Nanobody design against a HalOD1 output domain-containing protein

The target was a HalOD1 output domain-containing protein from Saliphagus, possibly one domain of it.

Target sequence: MDTGEVVRRRIGGAETPTTAVVTAIADVRGVETADVTPLHDSVDPDALNGLFESTSRRSRAGTVTFDHDGHRIELSFDDRMTVEVAALE

Starting nanobody, numbered sequentially along the chain: QVQLQESGGGLVQPGGSLRLSCAASGSLSDSYAMGWYRQVPGKERELVATILGSVVLQFADSARGRFTISRGNAKNTVYLQMNNLKPEDTAVYYCWSINARTLTGETWGQGTQVTVSS

A model of the two together, with the target as the first chain:
Amino acid sequence: MDTGEVVRRRIGGAETPTTAVVTAIADVRGVETADVTPLHDSVDPDALNGLFESTSRRSRAGTVTFDHDGHRIELSFDDRMTVEVAALE
Amino acid sequence: QVQLQESGGGLVQPGGSLRLSCAASGSLSDSYAMGWYRQVPGKERELVATILGSVVLQFADSARGRFTISRGNAKNTVYLQMNNLKPEDTAVYYCWSINARTLTGETWGQGTQVTVSS
Repeated sequence: MDTGEVVRRRIGGAETPTTAVVTAIADVRGVETADVTPLHDSVDPDALNGLFESTSRRSRAGTVTFDHDGHRIELSFDDRMTVEVAALE
Repeated sequence: QVQLQESGGGLVQPGGSLRLSCAASGSLSDSYAMGWYRQVPGKERELVATILGSVVLQFADSARGRFTISRGNAKNTVYLQMNNLKPEDTAVYYCWSINARTLTGETWGQGTQVTVSS
């Protein structure tokens, strides 16, 4: 099932979820962030950032999951936030 | 002004299923998230699931794999399909929406009771 490469990284204090996702995809693919398919193809990036902000204020832990450009994106939040990117088959 | 109306709650036996519906009274753009929270008396509201376009946000391990959020073809409606219900799912379920791009226009429904009991 898995294609072999998974990137996990913590989201920094000044970093937005969308920036973290794009950077993680670039790392998995071994390319520059400018070569990553724009998130707009899957979701409004500003709305994704806002969704994350509005829900994390009311929940102590959760997971956001979606697919983008042949990858499964998983944002996990609890006391800290991480992004996991894995290639789909 | 957007208003949310829930329906579909009720009394169900353990192992049963319910489908909650929430209809928004106004036109919502693609930037609006809609979803469900639940609250057990004396506890904080907790996120069950939200949907923003094709993005699904899911929370609470106890609901994972059993609940599915979806958006209806008829404009501003979301559903929460709840399967294999357990007593710990007993709560008031609130429909919720917000413009996630601007963080404005947050709206809650009145809530619908779900009770899982023999």

All structures and binding effects described here were computed, not measured.

1. The first candidate combined L28I and S31D in CDR1 with I98R in CDR3. Binder Leu28 had no stable target contact, Ser31 hydrogen-bonded to target Asp44, and Ile98 grazed target Ser54. The candidate ranked far below the starting design, which remained the parent sequence. No reliable pose emerged, and the three effects could not be separated here.

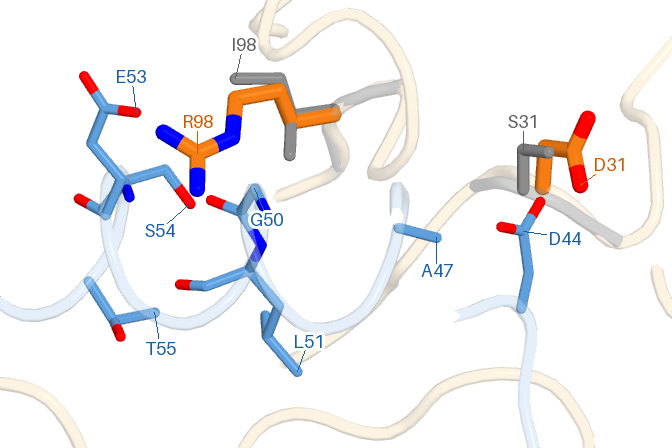
S31D and I98R overlaid on the parent's pose near target Asp44 and Ser54, with old side chains gray, new ones orange and target residues blue. Here and below, any dashes link polar atoms that lie close in one sampled model; the discussion ignores those that don't recur across predictions.

2. S31D was tried alone, replacing the serine bonded to target Asp44. It was predicted to bind much more weakly and was dropped. With no dependable pose, the reason had to be inferred: a carboxylate beside Asp44 would be repelled. This substitution could have been enough to explain candidate 1.

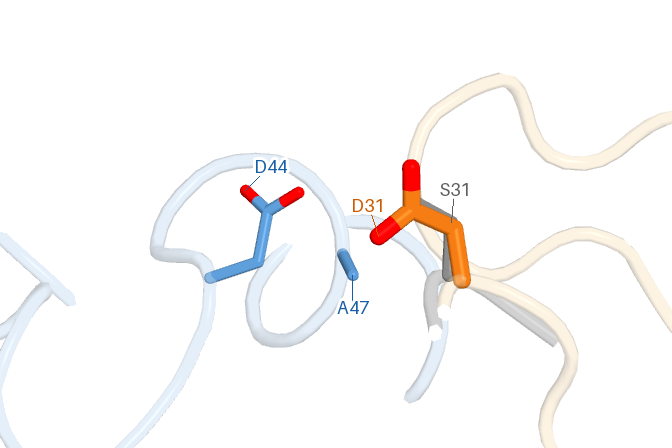
S31D overlaid on the parent's pose beside target Asp44 and Ala47.

3. S31T came with L52M in CDR2 and R101N in CDR3. Besides Ser31's bond to target Asp44, these positions supplied Leu52's packing against target Ala47 and Leu51, and Arg101's salt bridges to Asp44 and Asp46 and contact with Ala47. The result was a large predicted loss, and the parent sequence stayed. The complex was too uncertain to read. Removing a positive charge from an acidic patch may have hurt, but no substitution was isolated.

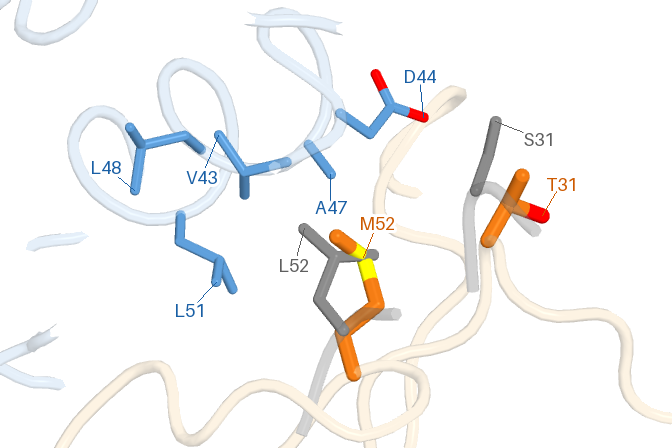
L52M and S31T with target Val43, Asp44, Ala47, Leu48 and Leu51.

4. A33I enlarged a CDR1 alanine that lightly touched target Leu51. It underperformed badly in silico and was discarded. No credible pose was found; a branched side chain probably needed more room than the gap beside this target helix allowed.

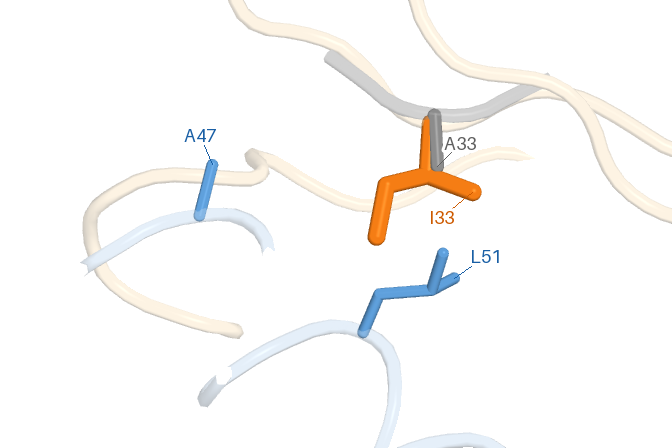
A33I overlaid on the parent's pose next to target Ala47 and Leu51.

5. E106Q neutralized a CDR3 glutamate that formed a salt bridge with target Arg58. This candidate was predicted to bind more tightly and became the parent sequence. Gln106 had no stable target contact, but binder Leu47 gained a backbone hydrogen bond to target Arg60, and binder Ala60 packed against target Ala61 and bonded to it through the backbones. Binder Tyr37, Phe59 and Trp96 lost packing against target Arg58, Gly62 and Leu51, respectively. Releasing Arg58 may have let the neighboring target loop settle against the nanobody.

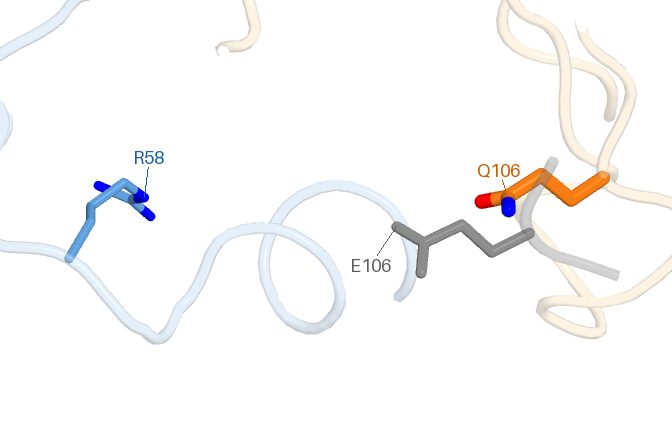
E106Q and target Arg58.

6. The next substitutions were M34I in CDR1 and L57K and Q58L in CDR2. Binder Met34 made no lasting target contact, Leu57 packed against target Leu51 and Val64, and Gln58 shared a backbone hydrogen bond with target Thr63. The trio ranked higher, and all three were carried forward. Ile34 stayed out of contact, while the pose shifted so that Lys57 paired with the backbone of target Thr65 and Leu58 lay against Leu51, Thr55, Thr63, Val64 and Phe77. Binder Val56 took over Val55's contacts with target Val43 and Phe66, and binder Leu47 traded its Arg60 bond for packing against Ser59. CDR2 had apparently slipped by one residue, putting Leu58 into the hydrophobic groove between the target's helix and strand, though no single substitution could be credited.

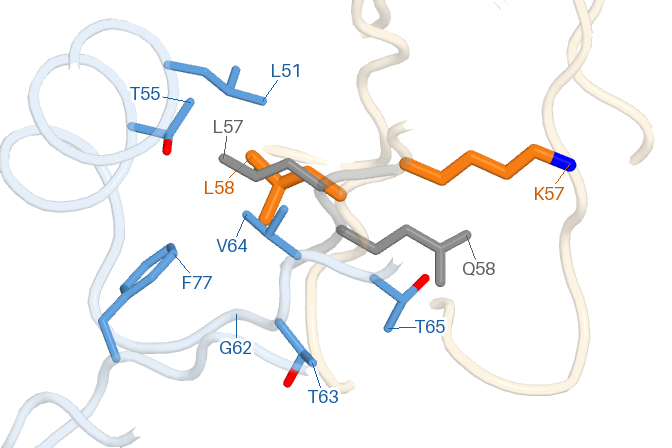
Q58L and L57K with target Leu51, Thr55, Thr63, Val64, Thr65 and Phe77.

7. S31G, V56D and F59K altered the binder serine bonded to target Asp44, the valine against target Val43 and Phe66, and the phenylalanine now paired with the backbone of Thr63. Predicted binding was far worse, so the parent sequence was kept. There was no trustworthy pose. Placing aspartate against a nonpolar patch was a plausible cause, although either other substitution could have contributed.

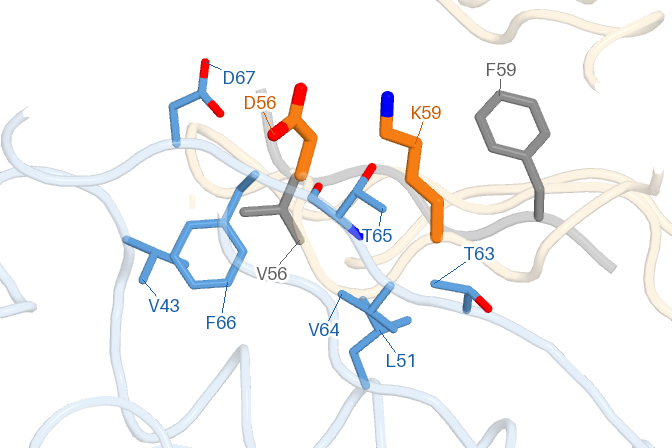
V56D and F59K overlaid on the parent's pose near target Val43, Thr63 and Phe66.

8. A33L, V55S and K57L were made together. Binder Ala33 brushed target Leu51, Val55 lightly touched Ser42, Thr65 and Phe66, and Lys57 paired with the Thr65 backbone. The candidate ranked much lower and was set aside. It yielded no convincing pose. Leucine had already been tolerated at 57, and A33I alone had been costly, so crowding at 33 was a reasonable but unproven explanation.

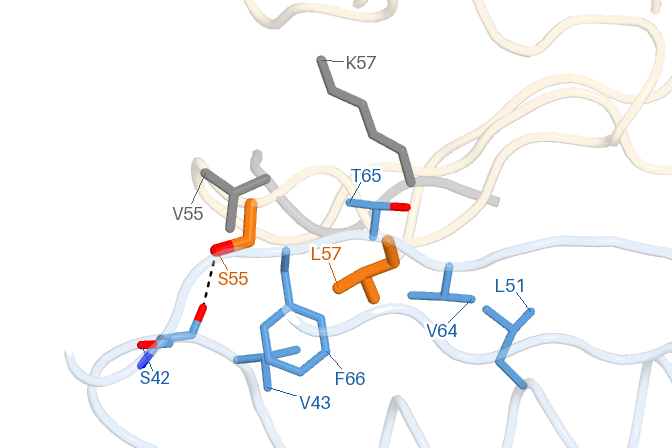
K57L and V55S with target Ser42, Val43, Leu51, Val64, Thr65 and Phe66.

9. K57F replaced the CDR2 lysine whose backbone bonded to target Thr65. It brought a large predicted gain and gave a new parent sequence. Phe57 packed against target Leu48, Leu51, Phe52 and Val64, and the pose shifted again. Binder Val55 reclaimed Val43 and Phe66 from Val56, binder Ala33 closed onto Leu51, and binder Leu47 left Ser59. The backbone bonds to Thr65 and Thr63 now came from Val56 and Leu58, restoring the starting alignment. The ring probably filled the groove better than either leucine had, reaching target Leu48 and Phe52.

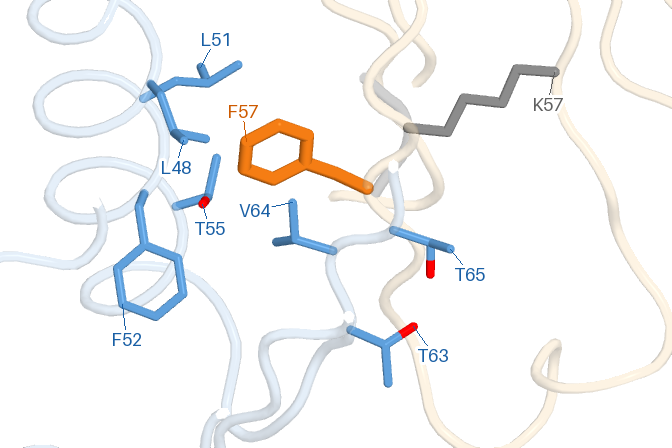
K57F among target Leu48, Leu51, Phe52 and Val64.

10. S31I put a branched hydrocarbon in place of the CDR1 serine bonded to target Asp44. The candidate was predicted to bind far more weakly and was not kept. Its pose could not be established, but a bulky nonpolar group would likely crowd Asp44 and shield it from water without offering a hydrogen bond.

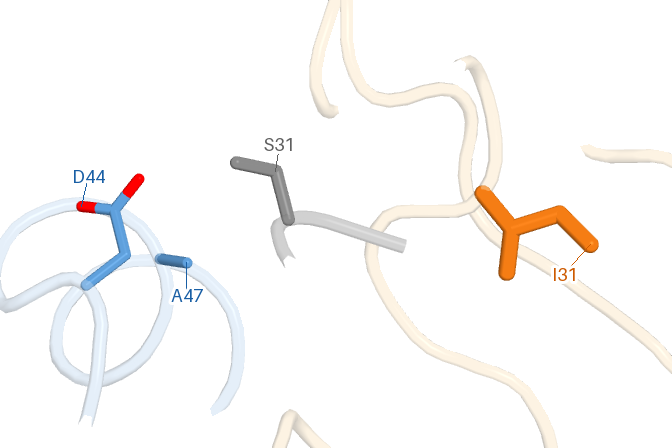
S31I overlaid on the parent's pose by target Asp44 and Ala47.

11. This candidate carried L52W, F57S and R101F. Binder Leu52 lay against target Val43, Ala47 and Leu51, Phe57 occupied the groove, and Arg101 formed a salt bridge with target Asp44. The combination fell far below the parent sequence in the ranking and was dropped. No reliable complex was obtained. Crowding at 52, an emptied groove and a lost charge pair were all possible causes.

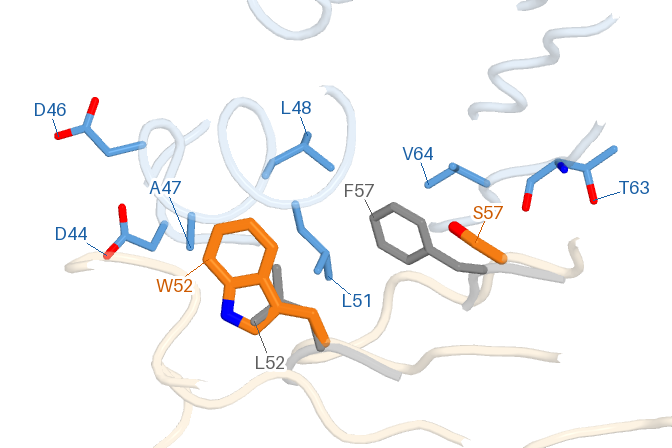
L52W and F57S overlaid on the parent's pose near target Ala47, Leu48, Leu51 and Val64.

12. S31I was combined with L52F and F57E, changing the binder's hydrogen bond to target Asp44, its packing over Val43, Ala47 and Leu51, and its ring in the groove. A large predicted loss left the parent sequence in place. The pose was again unresolved. Burying glutamate would be expected to cost a great deal, but S31I alone had already been very damaging, so little could be learned about the other two.

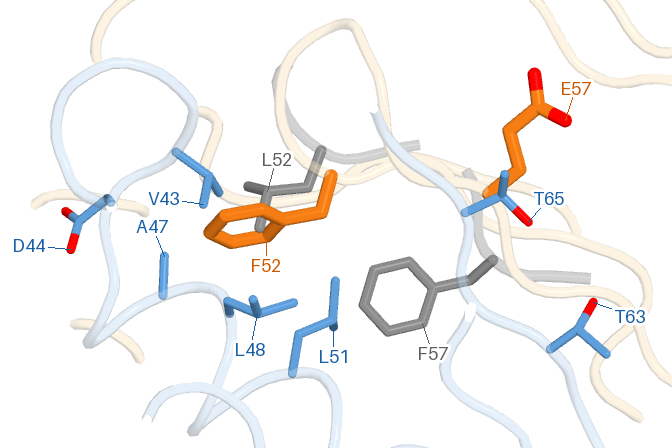
L52F and F57E overlaid on the parent's pose near target Val43, Ala47, Leu48 and Leu51.

13. L103V shortened a CDR3 leucine that skimmed target Gly50, Leu51 and Ser54. Predicted binding was about the same, and leucine was retained. Val103 packed against Gly50, which suggested that either side chain could lie on this exposed part of the helix without contributing much.

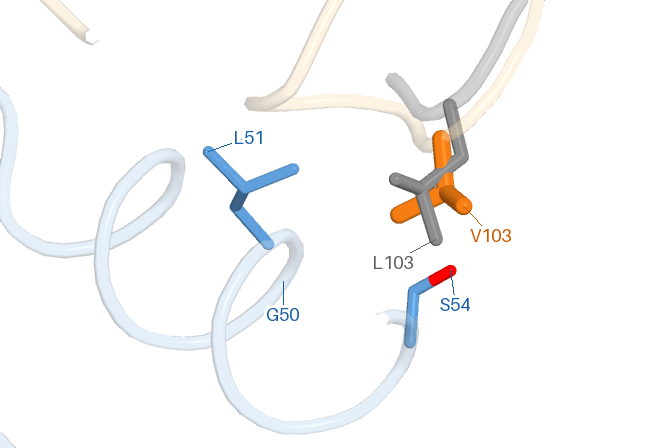
L103V beside target Gly50, Leu51 and Ser54.

14. A100G removed a CDR3 methyl group that rested on target Ala47 and Leu51. The candidate ranked level with the parent sequence and was not adopted. Gly100 only grazed target Asp46, Ala47, Gly50 and Leu51, and binder Phe57 lost its contact with Phe52. Those particular contacts appeared to be individually dispensable.

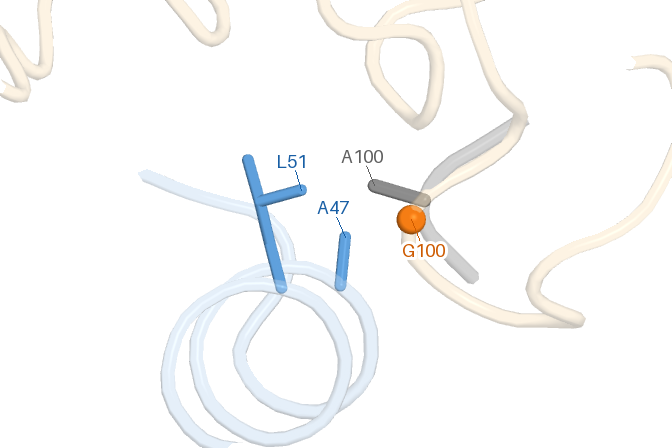
A100G with target Ala47 and Leu51.

15. S54H introduced a ring at a CDR2 serine in slight contact with target Thr65 and Phe66. There was no clear predicted change, so serine stayed. His54 touched the same two residues just as lightly, probably because this position lay at the rim of the interface, with room to spare.

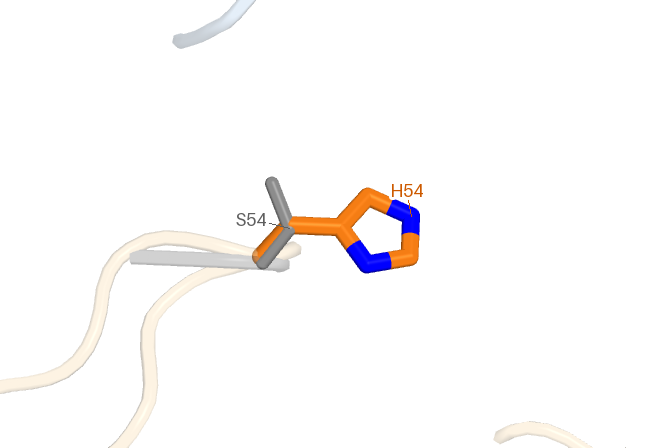
S54H on the binder, with no target residue near enough to be drawn.

16. F59Y added a hydroxyl to the CDR2 phenylalanine packed against target Thr55, Ser59 and Phe77. It was predicted to bind worse and was rejected. The pose shifted, with Tyr59 bonding to the backbone of target Thr63 and Phe57 to that of Thr65. Binder Val56 again displaced Val55 at target Val43 and Phe66, and Ala33 lost its packing on Leu51. The hydroxyl may have fitted poorly near Phe77, favoring the slipped alignment of candidate 6 and drawing Phe57 away from the groove.

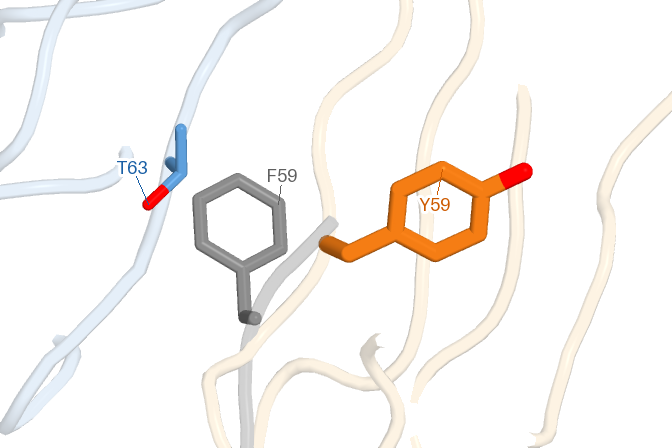
F59Y near target Thr63, with the old binder overlaid on the new pose.

17. S31N exchanged the CDR1 hydroxyl bonded to target Asp44 for an amide. The two sequences performed alike in silico, and the parent sequence was kept. Asn31 only brushed Asp44 and Ala47, while binder Leu103 gained packing against target Gly50. The serine's hydrogen bond thus seemed dispensable, and the losses with aspartate and isoleucine more likely reflected charge and nonpolar bulk.

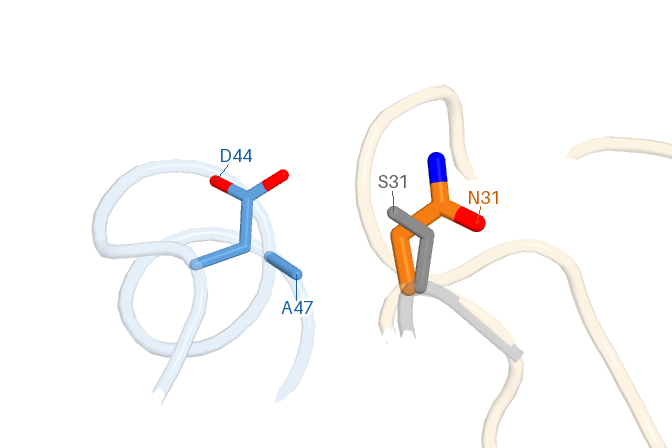
S31N next to target Asp44 and Ala47.

18. V55A trimmed the CDR2 valine lying against target Val43 and Phe66. The ranking hardly moved, and valine remained. Ala55 kept the Phe66 contact but lost Val43, suggesting that a small nonpolar group was sufficient here.

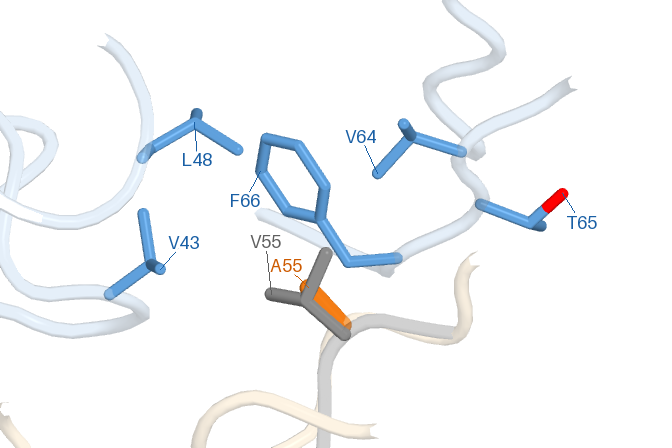
V55A with target Val43, Leu48, Val64, Thr65 and Phe66.

The best design overall was candidate 9, which differed from the start by M34I, L57F, Q58L and E106Q. It was predicted to bind far better than the starting nanobody, with a confidently modelled interface.

Final sequence: QVQLQESGGGLVQPGGSLRLSCAASGSLSDSYAIGWYRQVPGKERELVATILGSVVFLFADSARGRFTISRGNAKNTVYLQMNNLKPEDTAVYYCWSINARTLTGQTWGQGTQVTVSS

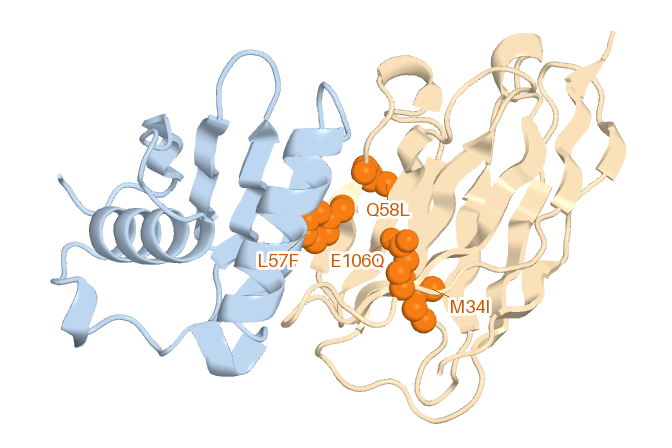
The whole final complex, with the target pale blue, the binder pale orange and side chains that differ from the start as orange spheres.

The predictions favored a CDR2 that paired with the target's strand, through the backbones of binder residues 56 and 58, while filling the adjacent hydrophobic groove. The clearest gain came from phenylalanine at binder position 57, against target Leu48, Leu51, Phe52 and Val64. Phenylalanine was also preferred to tyrosine at 59, near target Phe77. Binder Leu52 covered target Val43, Ala47 and Leu51, and Arg101 paired with Asp44, but neither was substituted alone, so their importance remained an inference.

In CDR1, the models favored a small, uncharged polar residue at 31, either serine or asparagine, and alanine at 33 against target Leu51. Neutral glutamine was preferred at 106 despite the lost salt bridge, while binder positions 54, 55, 100 and 103 tolerated the changes tried. The predictions argued against negative charge or nonpolar bulk beside target Asp44, larger side chains at binder position 33, and polar substitutions at 57 or 59 that could pull the aromatic rings out of place.